Engineer: The target is an ABM domain-containing protein from Actinomycetota: MFVITRHTCPEQPEFLVNVKKMVAVLAKEPGFIEVLVGRSPDDAQTLVIVQKWDSIGNARRALNSGKNRMDVWPVMSSAQDEPTMFETLFEFKDGFGTDFESVLNQN

The starting nanobody, numbered sequentially, is: QVQLQESGGGLVQAGGSLRLSCAASGSVPSYARTTWYRQAPGKQREWVATMLGSWLMLYASSVEGRFTLSRDNAKNTVYLQMNSLKPEDTAVYYCNLTQNGVEYWGQGTQVTVSS

The predicted pose of the binder on its target:
């Protein structure tokens, strides 16, 4: 599963320092896999953070943990208001495709 | 147009509990940002808690551990569960909803905590 947030960020070097502090605490949590931070070529003030987790539950627990709040809140509180958490349905990596069974209600 | 209605306020003894509701009428996506504020007489409005969609909950240090955010998407309602209430929690509680940069405010609900 993955977490995607978009941020309008005019102070990008400072924001990246804060993101790295956040990643340092999240990387110690159960279920953390990886993080990518990108900047849009179409809007240079827009940054995206893509977090990969083994489950939605582990991602929510890590992000909402009281011990992590000082490092998570400065970054994630500025996220744009849009859908943020996604279950992985398909992954193509290293020449192999993997389908994932949805755990969301199919109704 | 979104309209917000707070409810669940009242008079409670110190140490008691209340659950506030912020019900939204109209089309409100589940990823909207809902914020609770409170204002005691003669004081500035104070931030209490913010729910970013259903994935992140933020709390003021004065209420952390005692107050809990939750939501019911079927009812378009965000809840603030208030436990271990103190006289200092006495205030009018307002909910605010932000969607695509547009803010909506409720009329407020009174919470009174007696010692």
């Amino acid at each position: 599963m993955f977490v995607i947030t978009r941020h309008t960020c005019p102070e990008q070097p400072e924001f990246l320092v804060n993101v790295k502090k956040m990643v340092a605490v999240l990387a110690k949590e159960p279920g953390f896999i990886e993080v990518l931070v990108g900047r849009s070529p179409d809007d240079a003030q827009t940054l995206v953070i893509v977090q990969k987790w083994d489950s939605i539950g582990n991602a929510r627990r890590a992000l909402n943990s009281g011990k992590n709040r000082m490092d998570v809140w400065p970054v994630m509180s500025s996220a744009q208001d849009e859908p943020t958490m996604f279950e992985t349905l398909f992954e193509f990596k290293d020449g192999f495709g993997t389908d994932f069974e949805s755990v969301l209600n199919q109704n | 147009q979104v309209q917000l209605q707070e409810s669940g306020g009242g008079l409670v003894q110190a140490g008691g509990s209340l659950r506030l509701s912020c019900a939204a009428s109209g089309s409100v996506p589940s990823y909207a940002r809902t914020t609770w504020y409170r204002q005691a007489p003669g004081k500035q409005r104070e931030w209490v808690a913010t729910m970013l969609g259903s994935w992140l909950m933020l709390y003021a240090s004065s209420v952390e551990g005692r107050f809990t955010l939750s939501r019911d998407n079927a009812k378009n309602t965000v809840y603030l569960q208030m436990n271990s209430l103190k006289p200092e929690d006495t205030a009018v509680y307002y909910c605010n909803l932000t969607q695509n940069g547009v803010e909506y405010w409720g009329q407020g609900t009174q919470v009174t905590v007696s010692s």

Analyst: Every structure and outcome here is predicted by computation, and none comes from a binding measurement.

Engineer: The first step makes two replacements in the nanobody, R33F and L52Y. In CDR1, R33 forms a salt bridge with the target's D81 and hydrogen-bonds to the backbone of S77 and A79. In CDR2, L52 rests against the target's S77. What happens?

Analyst: Computed binding goes down sharply, with no reliable placement on the target. Phenylalanine cannot supply arginine's charge or hydrogen bonds, though the bulkier tyrosine may also contribute. The starting design remains the reference.

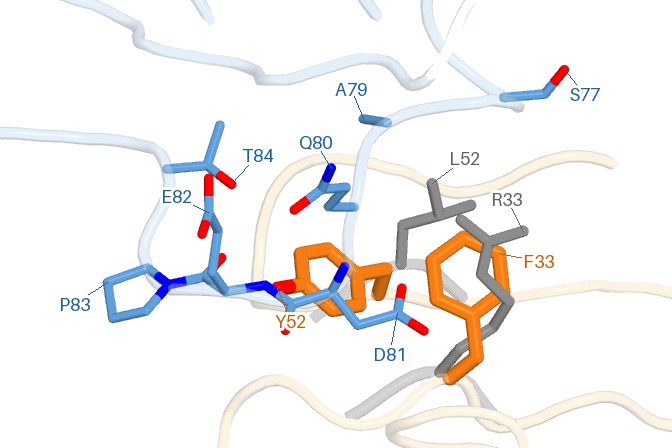
R33F and L52Y overlaid on the earlier pose near S77, A79 and D81, with old side chains gray, new ones orange and target residues blue. Throughout, dashed lines are the polar contacts of just the one model drawn; only those that persist from model to model count as bonds in the text.

Engineer: Next come L56T and T98I. L56 in CDR2 lies against the target's L63 and M76, while T98 in CDR3 only grazes D81.

Analyst: That is a large predicted loss, so neither is kept. The binder's position becomes uncertain. Threonine may be too short and polar to cover those greasy target side chains, but the two effects cannot be separated.

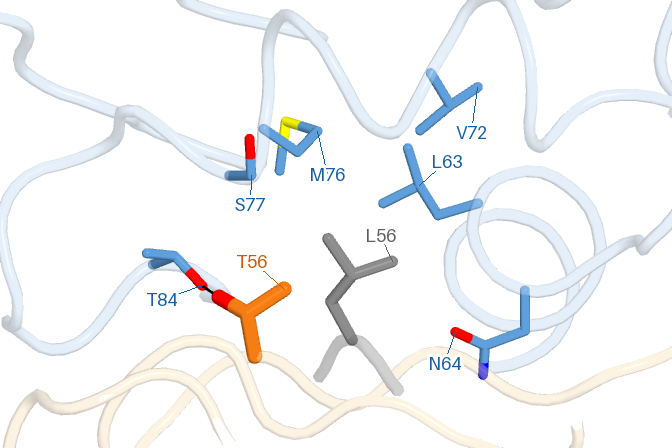
L56T beside the target's L63 and M76.

Engineer: What about W55S? This CDR2 tryptophan contacts the target's T5, M76, A79, T84 and M85. It also hydrogen-bonds to T84 and, through its backbone, to N64.

Analyst: The modelled interface deteriorates badly, and no dependable pose emerges. Serine could keep a backbone bond, but probably leaves bare the broad surface that the rings covered.

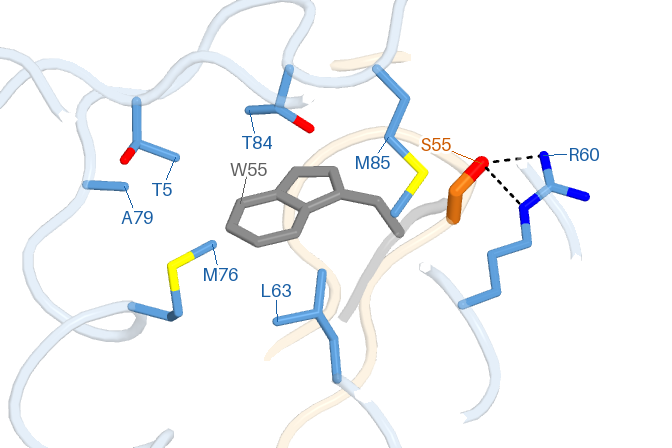
W55S among the target's T5, M76, A79, T84 and M85.

Engineer: Suppose R33I is paired with L58M. R33 is the partner of the target's D81, and L58 in CDR2 leans on the target's W73.

Analyst: The pair is expected to hurt a great deal, leaving the docking unresolved. Isoleucine cannot form the salt bridge, which is a plausible cause. Methionine's own effect stays hidden.

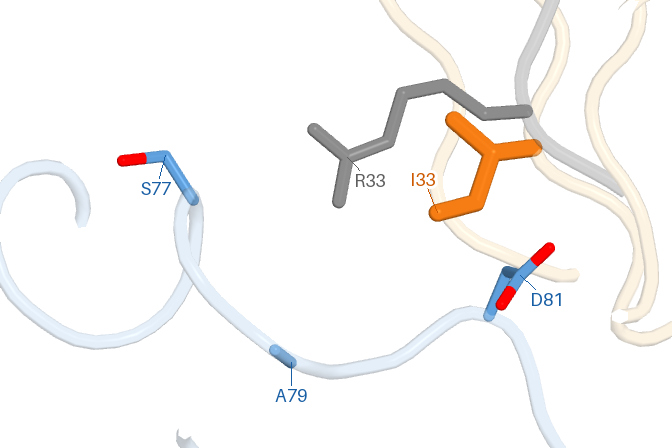
R33I near the target's S77, A79 and D81.

Engineer: Now R33F comes with Y59K. Besides the arginine's polar bonds, this alters a CDR2 tyrosine that brushes the target's R69 and W73.

Analyst: The modelled interaction gets much weaker, with no trustworthy arrangement of the chains. Losing the arginine could be enough, and lysine might also be repelled by R69.

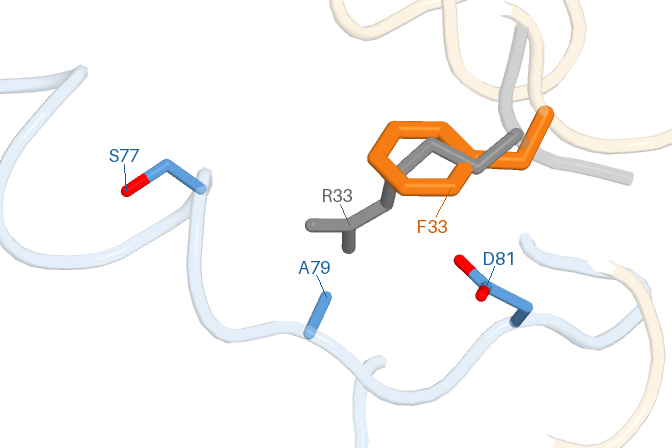
R33F overlaid on the earlier pose, by the target's S77, A79 and D81.

Engineer: And R33I alone, replacing the side chain that reaches the target's D81, S77 and A79?

Analyst: Computed binding again falls steeply, and the pose is uncertain. This isolates position 33. I infer that it needs arginine's long reach, positive charge and hydrogen-bond donors, which suit an acidic side chain next to exposed backbone oxygens.

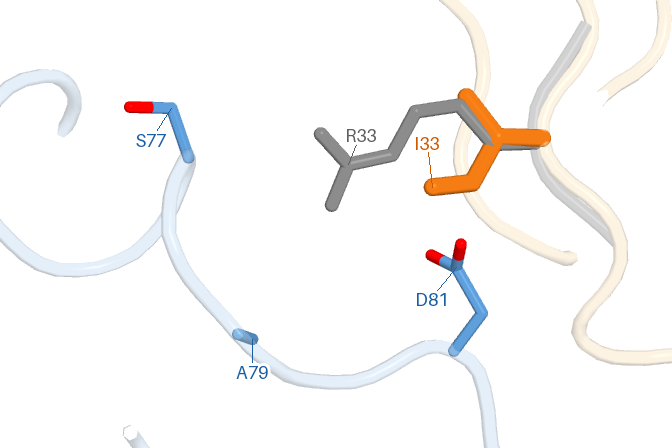
R33I overlaid on the earlier pose, with the target's S77, A79 and D81.

Engineer: L58H puts a polar ring where leucine meets the target's W73. How does it fare?

Analyst: Computed binding is about level, so the reference stands. Histidine touches both R69 and W73. The binder's T50 and L56 pick up W73, but L52 lets go of S77, and W55 trades T5 and A79 for R60. These shifts seem to cancel.

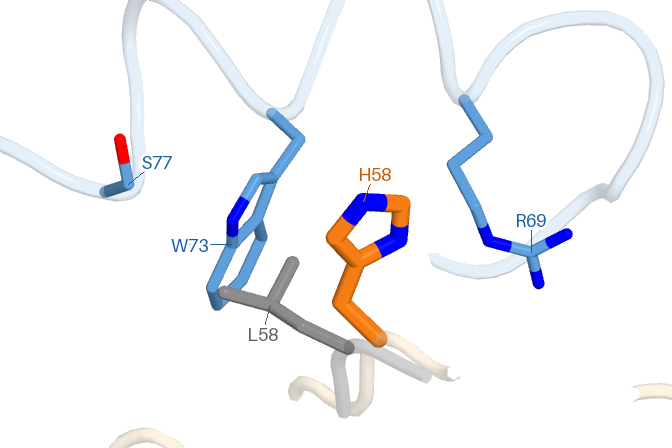
L58H next to the target's R69 and W73.

Engineer: Then L58P, at that same contact with the target's W73?

Analyst: The predicted loss is large, and the binder finds no convincing position. Proline restricts the backbone and lacks an amide hydrogen, so it may distort this stretch of CDR2.

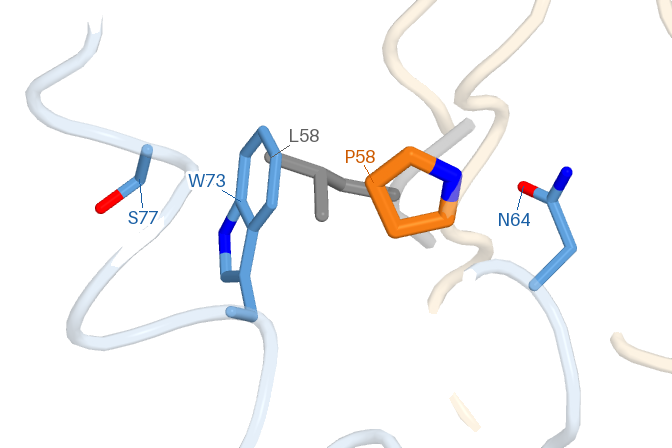
L58P with the target's N64, W73 and S77.

Engineer: The next step combines L58F and Y59H, changing the leucine on the target's W73 and the tyrosine that skims R69 and W73.

Analyst: The modelled interface deteriorates, less drastically than with proline, though the placement is still unreliable. Phenylalanine could crowd W73, or the tyrosine could be missed. The pair leaves that open.

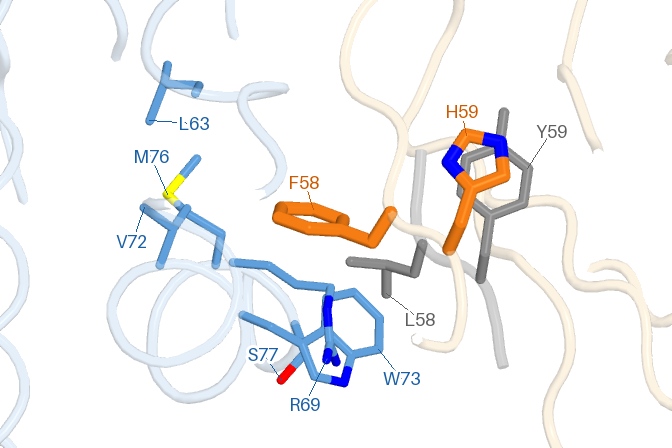
L58F and Y59H near the target's R69 and W73.

Engineer: What does Y59N do by itself, given the tyrosine's faint contact with the target's R69 and W73?

Analyst: It is expected to hurt severely, and no clear pose remains. Such light contacts don't explain that. The ring may support the nanobody's own structure around CDR2.

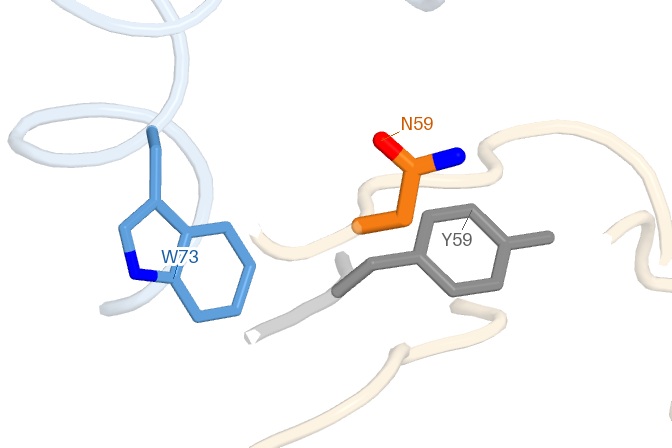
Y59N beside the target's W73.

Engineer: L58G removes the side chain that sits against the target's W73. What follows?

Analyst: Computed binding goes up greatly, and this becomes the reference. Glycine itself hardly meets R69 or W73, but the binder's T50 now touches W73. W55 shifts its packing from T5, A79 and T84 to V3 and R60. Histidine produced similar shifts without a gain, so contacts are only part of the explanation. Perhaps removing leucine gives W73 room to settle against the nanobody.

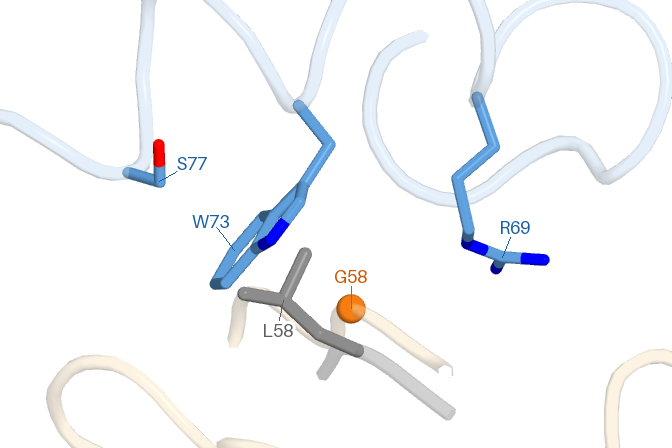
L58G near the target's R69 and W73.

Engineer: From there, G58N restores a side chain where glycine only just reaches the target's R69 and W73.

Analyst: The modelled interaction is essentially unchanged, and glycine stays. Asparagine touches both residues and hydrogen-bonds to R69. The binder's L52 gains W73, while Q99 and N100 form hydrogen bonds with D81. In exchange, its framework W47 loses W73, Y59 loses R69, and M57 gives up a backbone bond to R69. A compact polar residue apparently fits, but new bonds bring little when they displace others.

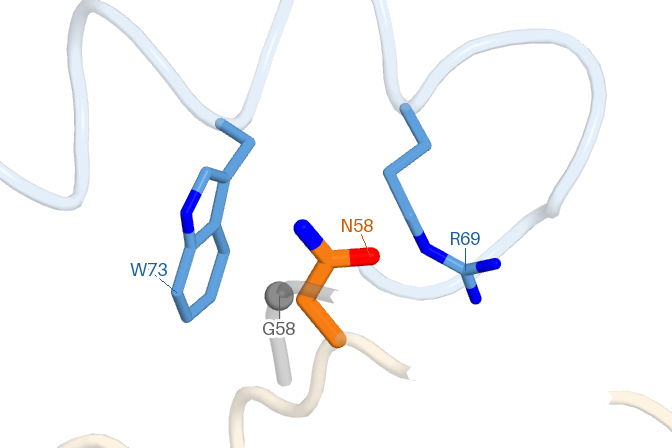
G58N with the target's R69 and W73.

Engineer: How about L52D? In the reference, L52 lies loosely by the target's W73, M76, S77 and A79.

Analyst: The modelled interaction weakens greatly, with no credible docking. Aspartate probably pays heavily for shedding water among these uncharged, mostly nonpolar neighbours.

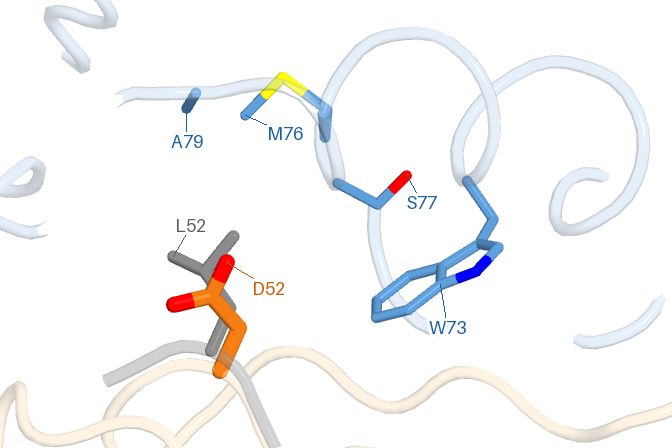
L52D among the target's W73, M76, S77 and A79.

Engineer: Now L52V together with T98I. The leucine has those same loose contacts, and the threonine grazes the target's D81.

Analyst: This is a predicted gain, and both replacements enter the reference. V52 sits against W73, while I98 makes no lasting target contact. The binder's W55 returns to packing on T5, A79 and T84, leaving V3 and R60. A shorter hydrophobic residue may fit better at 52, but neither replacement is tested alone, so the credit belongs to the pair.

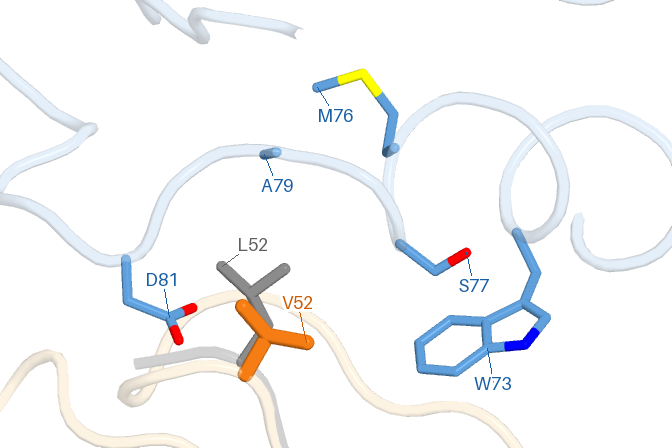
L52V near the target's W73, M76, S77 and A79.

Engineer: With those in place, G58L puts leucine back where glycine lightly meets the target's R69 and W73.

Analyst: Computed binding drops a long way, and the pose becomes doubtful. Leucine is unfavourable in this background too, consistent with its branched, greasy side chain obstructing W73.

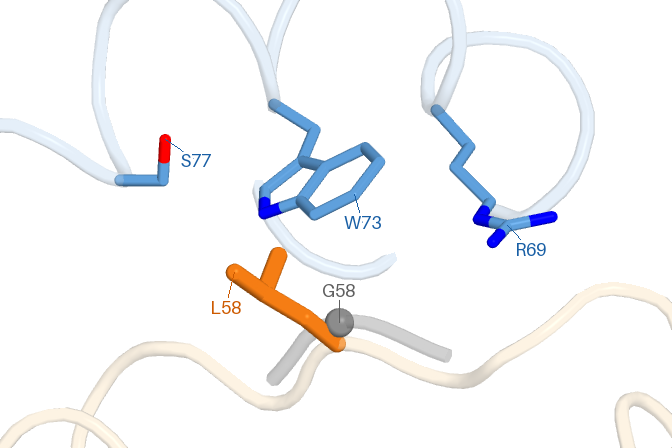
G58L beside the target's R69 and W73.

Engineer: What of G58W with Y59I? The glycine is barely in reach of the target's R69 and W73, and Y59 now rests on R69.

Analyst: The modelled interface deteriorates markedly, without a reliable pose. Tryptophan likely overfills the space by W73. However, replacing Y59 alone already gives a large predicted loss with asparagine, so either change could be responsible.

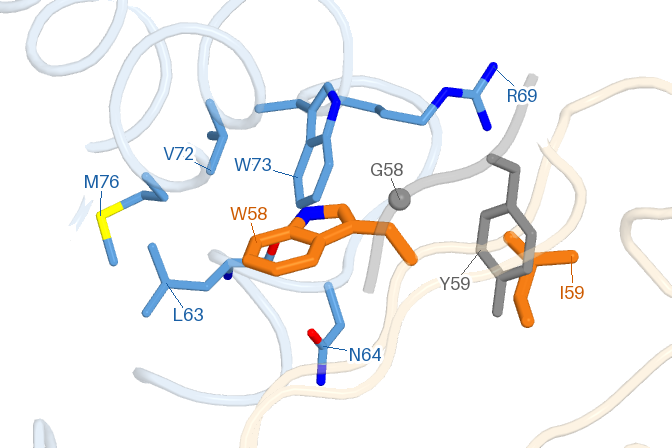
G58W and Y59I near the target's R69 and W73.

Engineer: G53F adds an aromatic ring at a CDR2 glycine that has no consistent target contact. What is the result?

Analyst: The modelled interaction gets stronger, making this the reference. F53 lies against the target's T5, M76, A79 and T84. The binder's W55 yields its packing on T5, A79 and T84 and moves over to V3 and R60. The two aromatic residues seem to cover more of this largely nonpolar patch than tryptophan can alone.

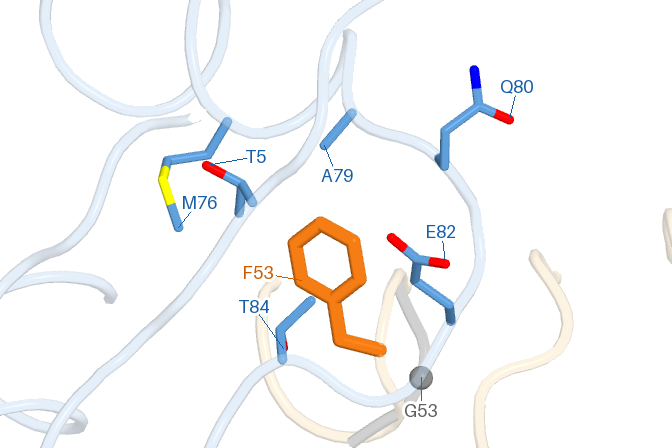
G53F among the target's T5, M76, A79 and T84.

Engineer: And F53L, replacing the ring that spans the target's T5, M76, A79 and T84?

Analyst: Computed binding goes down, so phenylalanine stays. Leucine keeps A79 and T84 but no longer reaches T5 or M76. Being hydrophobic appears insufficient here without the ring's length and flat face.

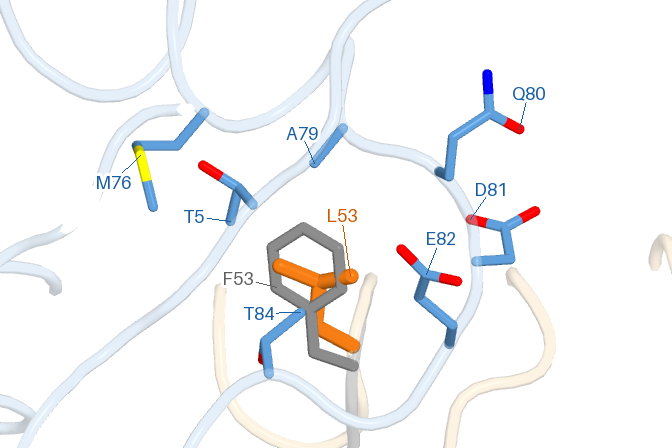
F53L with the target's T5, M76, A79 and T84.

Engineer: Which design comes out best overall?

Analyst: The one carrying L52V, G53F, L58G and T98I. It has a confidently modelled interface and a large predicted gain over the start. Its sequence is: QVQLQESGGGLVQAGGSLRLSCAASGSVPSYARTTWYRQAPGKQREWVATMVFSWLMGYASSVEGRFTLSRDNAKNTVYLQMNSLKPEDTAVYYCNLIQNGVEYWGQGTQVTVSS

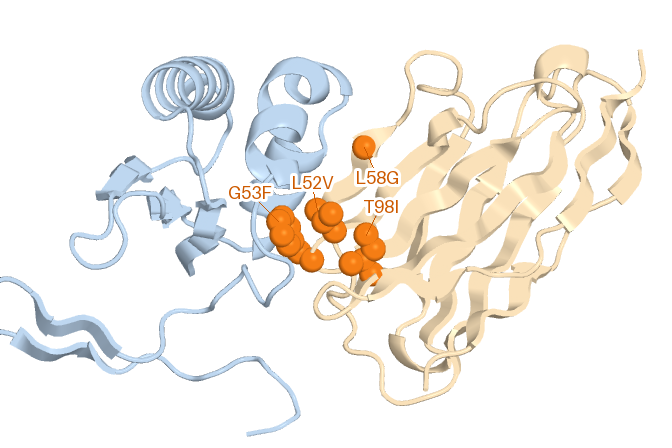
The final complex, with the target pale blue, the binder pale orange and side chains that differ from the start as orange spheres.

Engineer: So what does this target want from a binder?

Analyst: The predictions favor arginine at binder position 33, pairing with the target's D81 and the backbone of S77 and A79. Nearby, the binder's Y31 covers the target's loop from D81 to P83. They also favor large aromatics in CDR2: F53 on the target's T5, M76, A79 and T84, and W55 on V3, R60, L63, M76 and M85.

The target's W73 appears to want space and a mostly hydrophobic surround, supplied by the binder's W47, T50, V52 and L56. Glycine or asparagine at 58 seems to leave that space. The target's R69 is held by the binder's Y59, the M57 backbone and a salt bridge from framework E64, while the backbones of W55 and M57 bond to the target's N64.

The predictions argue against a nonpolar residue at binder position 33, aspartate at 52, shrinking F53, W55 or Y59, and leucine or proline at 58. Threonine at 56 and large aromatics at 58 also look unfavourable, though that evidence comes only from paired replacements.